Target, a RhoGAP domain-containing protein from Vibrio: MVRKEKELNKLLDKQVKLNIKLGKTKEAKAKNAVKQLCEMMAINTRFIESEGIFRISPNKTDADKYKNNAANLLSDIGENNVSDMNVVALVIKDQLKNSLTTSDHQMIASCIERLRTNDNLVFQQQDLPTSIADVVKLCKKIIDEPANKMNAESLGIVLGANMVPDTTVDPDYYHKCNHFFKKLLEQREIA

Starting design, a 65-residue minibinder: MSIVEAYKAWRKILRRGLRKGDYTYLRVFISNLKYNREYYAKNGLLSESELREQDDIIERLEKLI

The two are predicted to dock like this:
Amino acid sequence: MVRKEKELNKLLDKQVKLNIKLGKTKEAKAKNAVKQLCEMMAINTRFIESEGIFRISPNKTDADKYKNNAANLLSDIGENNVSDMNVVALVIKDQLKNSLTTSDHQMIASCIERLRTNDNLVFQQQDLPTSIADVVKLCKKIIDEPANKMNAESLGIVLGANMVPDTTVDPDYYHKCNHFFKKLLEQREIA
Amino acid sequence: MSIVEAYKAWRKILRRGLRKGDYTYLRVFISNLKYNREYYAKNGLLSESELREQDDIIERLEKLI
Repeated sequence: MVRKEKELNKLLDKQVKLNIKLGKTKEAKAKNAVKQLCEMMAINTRFIESEGIFRISPNKTDADKYKNNAANLLSDIGENNVSDMNVVALVIKDQLKNSLTTSDHQMIASCIERLRTNDNLVFQQQDLPTSIADVVKLCKKIIDEPANKMNAESLGIVLGANMVPDTTVDPDYYHKCNHFFKKLLEQREIA
Repeated sequence: MSIVEAYKAWRKILRRGLRKGDYTYLRVFISNLKYNREYYAKNGLLSESELREQDDIIERLEKLI
């Protein structure tokens, strides 16, 4: 027990040191928030089974509490102290949007154009902004659970908007992003 | 959320699991490290020596289960 706990602490210190260079920008912090929340929600049955997850808005109190505080949300989830799973979905969506750099948006646009020219194209993990890959992995678990009543089309509609740059003036691009996310969910797997 | 903040949260969760003999979150954490290891390797974000260090950390974490 004490020996195992000392080893855990030592290994976590080593892991922090190994990763610290990767996470300094605002976008990198949002990418990390997406990654950590998606990993934790992937095994959380309350989240996975939640009817209308990502579609239903959380109550205002929880939204206000966590909207700028993903670290406290992660901690409270781990302590089973979050009453409204829709707040986790809201924070994931907000952090996904915040995580996308100009380069990520260029990557998304390129993927959309490649998909238009080859409808059967299967995207690999390295073809995608890391936050998009993380959210897709979570959403594939959601689709496999009938209780939530979500599917590739409905998740595409509610998550696609988070991929659209703030500078976009083309309403058709919104629909292209929805379709792109739907296609990512329909492909067998992201490698 | 910074790497430091994230691992502060994970440290609390994982220590509680060890104390209770519940390895559910440790298994998730290890799986996440393996997934990220492949991403970092493919994108050149960690050197070969850093990837070996990552693999050592993963192996030693697995031994806690």

The binder's three helices meet a mostly helical site. One target stretch offers L8, L11, L12, Q15 and L18 amid charged residues, another offers Q36, E39 and M40, and a third runs from A70 to E79. Every structure and outcome here comes from a prediction model, with nothing measured in a lab.

With K12R/V28I, predicted binding stays about level. On helix 1, arginine keeps the lysine's salt bridge to target E79. On helix 2, isoleucine keeps the valine's contact with target I43 but loses E39. The starting sequence remains the working design.

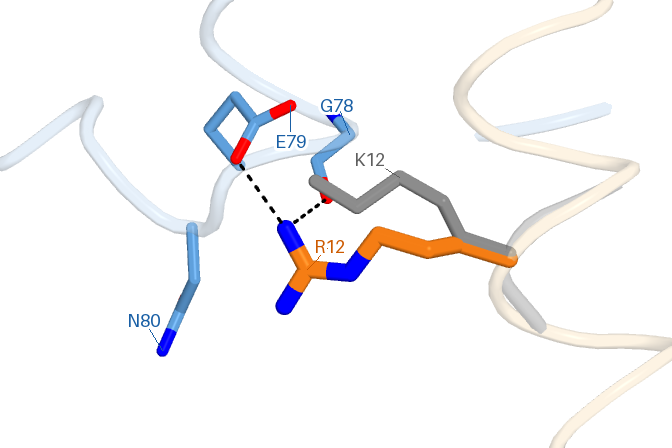
K12R near target G78, E79 and N80, with the old side chain gray, the new one orange and target residues blue. In every panel, a dashed line is a polar contact in that particular model; the text follows the consensus of the predictions, so the two can differ.

Y35N/L64E is predicted to enhance affinity. On helix 2, position 35 trades a tyrosine's contacts with target Q125 for a hydrogen bond to E39. Near the C-terminus, glutamate gives up the leucine's packing on target K4 and L8 and forms a salt bridge with R3, though it also sits near the like-charged E7. Either new polar contact could help, and both replacements carry forward.

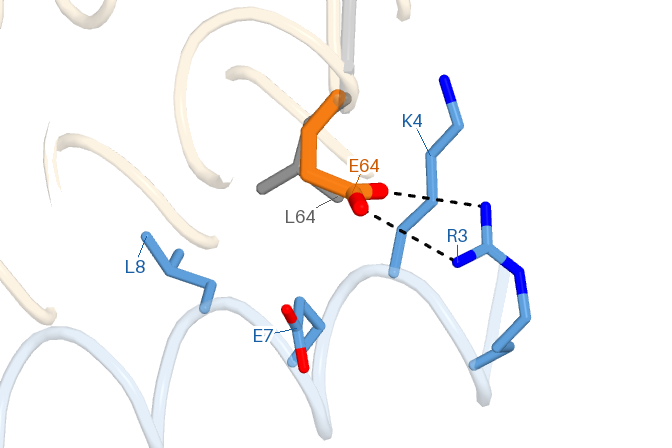
L64E beside target R3, K4, E7 and L8.

Swapped into the working design, N32Q/L61F boosts predicted binding. The longer glutamine keeps a hydrogen bond to target Q36 and adds one to E39. On helix 3, L61 reached only target L11, whereas phenylalanine spans L8, L11 and L12, plausibly covering that hydrophobic patch better. Although the binder's E64 loses its salt bridge, this becomes the working design.

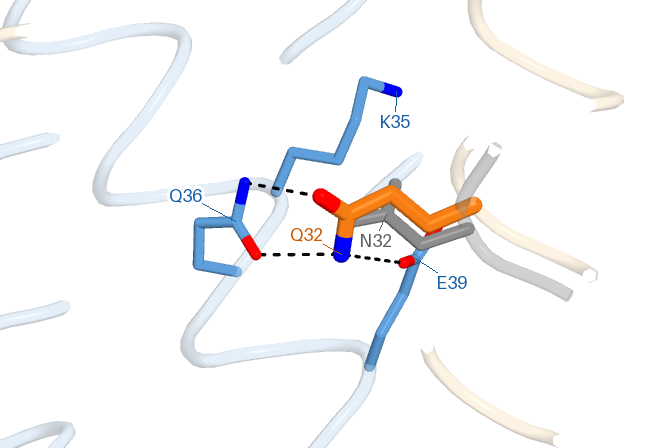
N32Q with target K35, Q36 and E39.

The predicted verdict on K12R/N35Y is a weaker binder. R12 gains a hydrogen bond to target S75 and a salt bridge to E79. The restored tyrosine rests on target K35, where asparagine only grazed E39 and K137, while the binder's I65 loses its contacts. Since K12R was tolerated earlier, I suspect the tyrosine. Neither is kept.

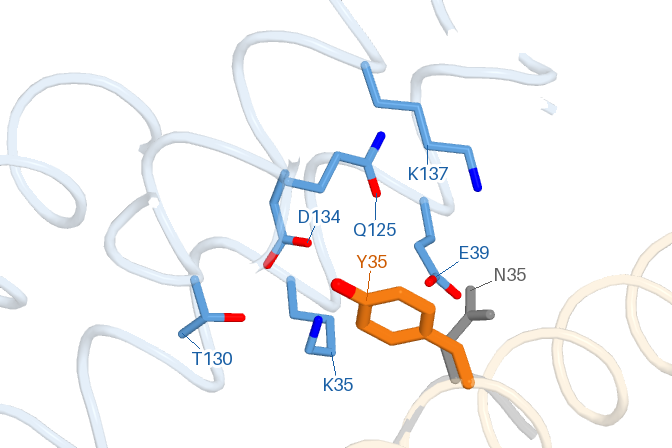
N35Y among target K35, E39, Q125 and T130.

Given Q32K/I65V, predicted binding drops sharply. Lysine still lies against target Q36 and E39, but loses both of the glutamine's hydrogen bonds and forms no salt bridge. Valine at the binder's end loses the isoleucine's hold on target K4, E7, L8 and L11. Either loss could matter, and the working design stands.

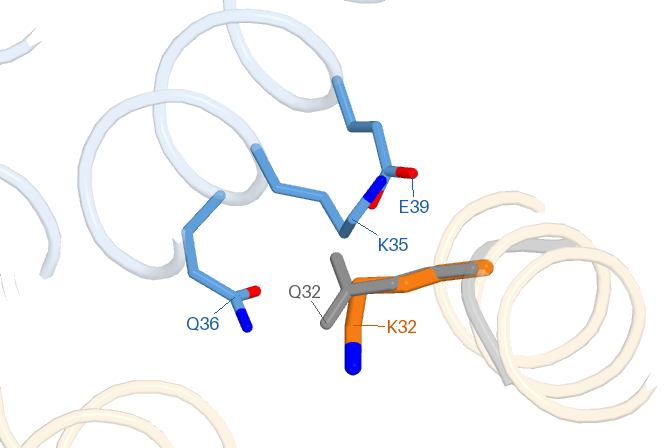
Q32K next to target K35, Q36 and E39.

R16E/F61I is expected to reduce affinity greatly. On helix 1, R16 hydrogen-bonded to the backbone of target G78 and E79. Glutamate cannot donate those bonds, may be repelled by E79, and makes no lasting contact. Isoleucine at 61 keeps target L8 and L11 but misses L12. Both are discarded.

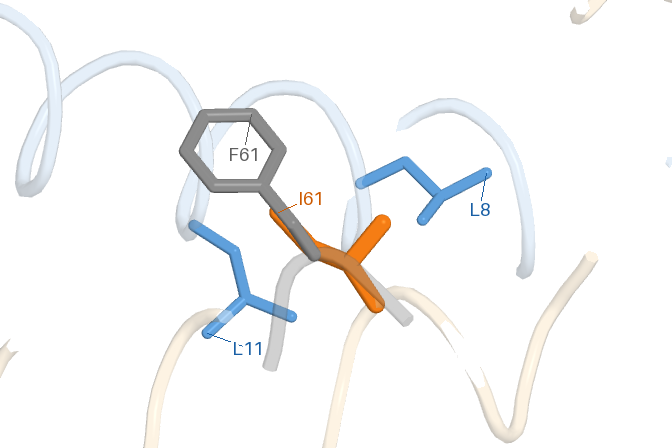
F61I against target L8 and L11.

Introducing F61L/I65P impairs predicted binding. Leucine again reaches only target L11, and proline loses the terminal isoleucine's contacts. The result fits a preference for the larger ring at 61, though proline may contribute, and neither stays.

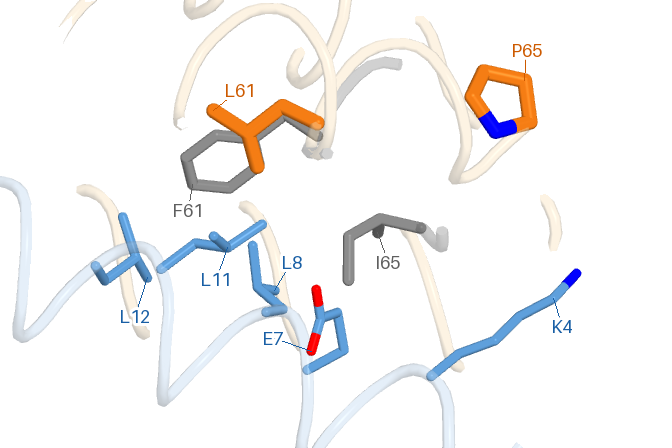
F61L/I65P with target K4, E7, L8, L11 and L12.

E53D/I65Q comes out as a roughly equivalent binder in the prediction. On helix 3, the shorter aspartate only brushes target L18. Glutamine loses the I65 contacts, while the binder's E64 takes over the backbone hydrogen bond to target K4. I65 thus looks dispensable, which points toward Q32K and F61L in the earlier pairs that changed it. The working design is unchanged.

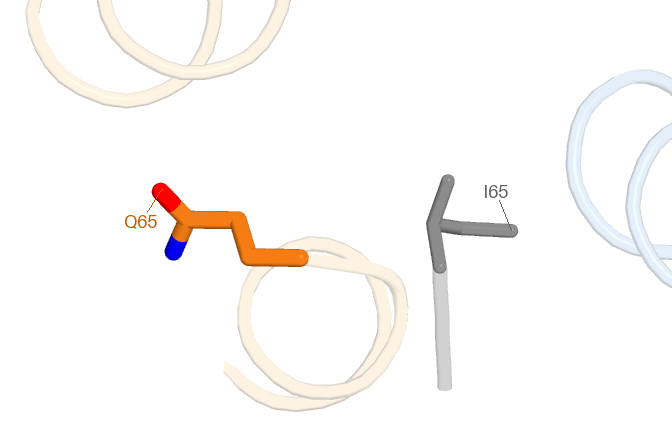
I65Q, with no target residue close enough to draw.

With R19H/Q54W, predicted binding falls steeply. On helix 1, histidine reduces a salt bridge with target E5 to a hydrogen bond. On helix 3, tryptophan lies across target L11, K14 and Q15, but gives up the glutamine's hydrogen bond to Q15 and contact with L18. The added bulk apparently cannot make up for these losses, and the variant is dropped.

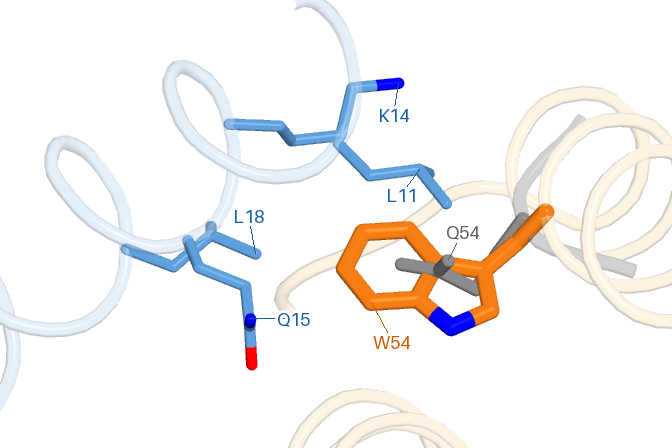
Q54W among target L11, K14, Q15 and L18.

L33A/Y39L is strongly affinity-reducing in the model. Both shrink side chains on helix 2: alanine scarcely reaches target Q15, which leucine packed against, and L39 loses the tyrosine's contact with target T130. Poorer packing is a likely cause, but the two effects cannot be separated. Neither carries forward.

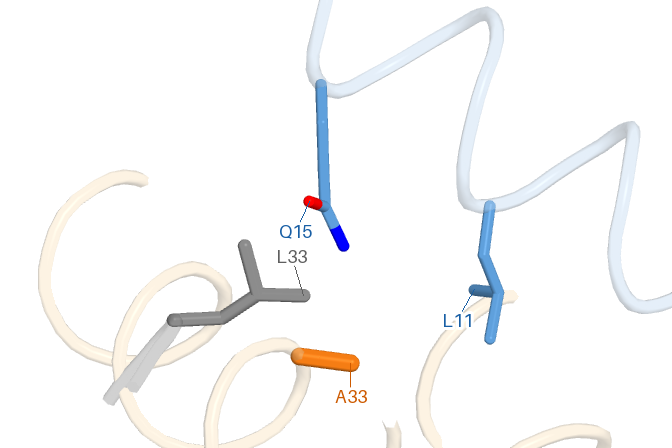
L33A near target L11 and Q15.

Placed in the working design, N36K/Q54F badly impairs predicted binding. The model finds no reliable arrangement for the complex, so the new contacts are unknown. Lysine puts a positive charge where asparagine touched target K35, and phenylalanine cannot make the Q54 hydrogen bond to target Q15. Either could be responsible, and both are set aside.

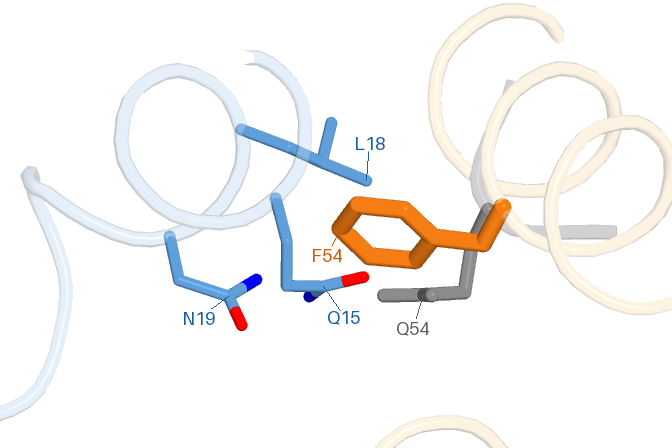
Q54F laid onto the earlier pose, near target Q15, L18 and N19.

For M1S/E38D, the computed verdict is a much weaker binder. The N-terminal methionine nestled among target A33, Q36, A70, A71 and L74, with backbone hydrogen bonds to K29 and N32. Serine merely grazes A71. Binder position 38 has no stable target contact in either form, so the lost methionine is the likelier cause. The variant is not kept.

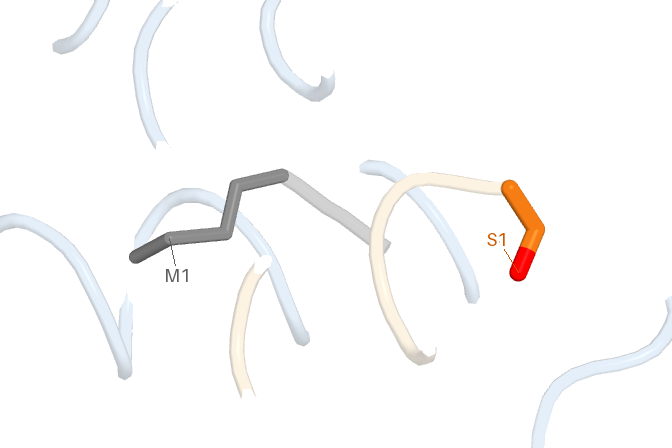
M1S, with no target residue near enough to be shown.

Given V4G/Q32N, predicted binding holds about level. On helix 1, V4 only skimmed target V16 and I20, so glycine removes little contact. Asparagine at 32 keeps the hydrogen bond to target Q36 but loses the one to E39. That second bond seems optional, suggesting that F61 supplied much of the N32Q/L61F gain. The working design stays.

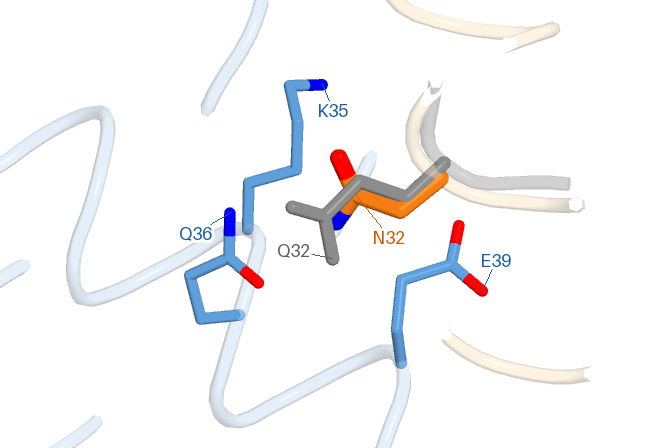
Q32N beside target K35, Q36 and E39.

R11S/L14A is predicted to cut affinity severely, and no trustworthy pose emerges. On helix 1, R11 hydrogen-bonded to target N9, lay against L12 and formed a salt bridge with D13, while the binder's L14 touched target L8. The short replacements probably cannot reach those partners, and neither is retained.

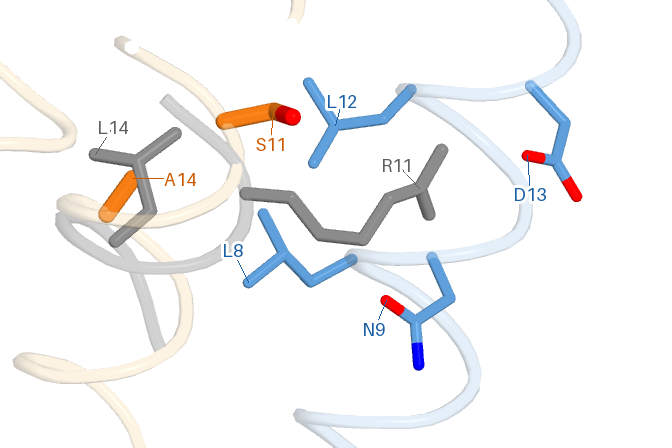
R11S/L14A laid onto the earlier pose, with target L8, N9, L12 and D13.

Swapping in L33N/K42T greatly weakens predicted binding, again leaving the pose uncertain. L33 packed against target Q15, whereas K42, also on helix 2, hardly touched target Q126. Together with L33A, this suggests that position 33 needs hydrophobic bulk, perhaps partly for the binder's own fold. This pair is dropped too.

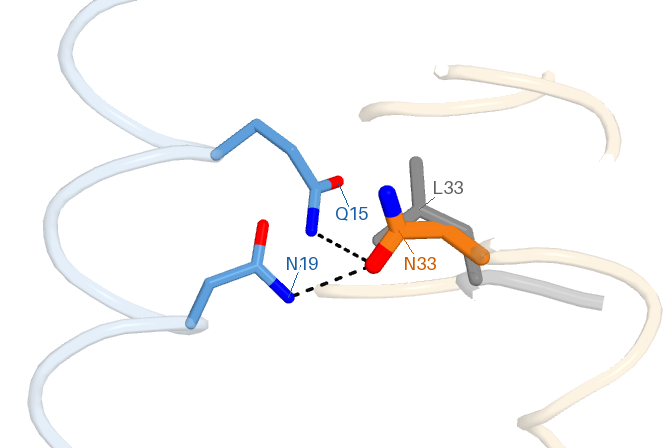
L33N laid onto the earlier pose, near target Q15 and N19.

The best design overall carries N32Q/Y35N/L61F/L64E. It has a confidently modelled interface and is predicted to bind far better than the start.

Final sequence: MSIVEAYKAWRKILRRGLRKGDYTYLRVFISQLKNNREYYAKNGLLSESELREQDDIIERFEKEI

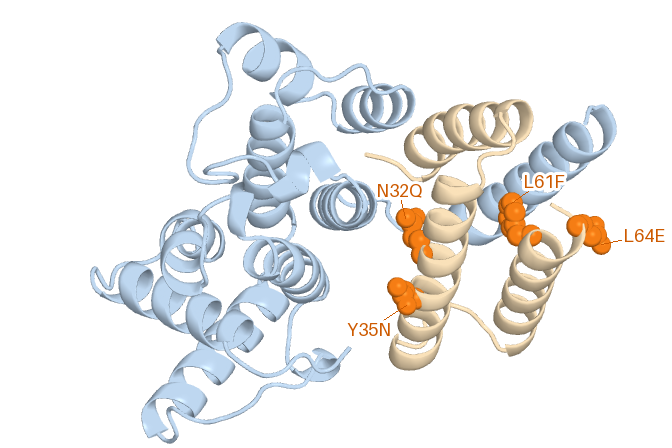
The final complex, with the target pale blue, the binder pale orange and the side chains that differ from the start as orange spheres.

For this target, the predictions favor hydrophobic anchors supported by well-placed polar contacts, although the paired replacements make each assignment an inference. On the binder, they favor phenylalanine at 61 over target L8, L11 and L12, methionine at 1 between target A33 and L74, and leucines at 14 and 33. Arginines at 11, 16 and 19 suit target D13, the G78/E79 backbone and E5, respectively. A neutral amide at 32 serves target Q36, and glutamine at 54 serves target Q15. N35 and E64 are favored as a pair, and Y39 is worth keeping against target T130.

Binder positions 4, 12, 28, 53 and 65 appear to allow some variation. The predictions argue against shrinking the anchors, replacing those arginines, putting lysine at 32 or 36, or substituting an aromatic ring for Q54.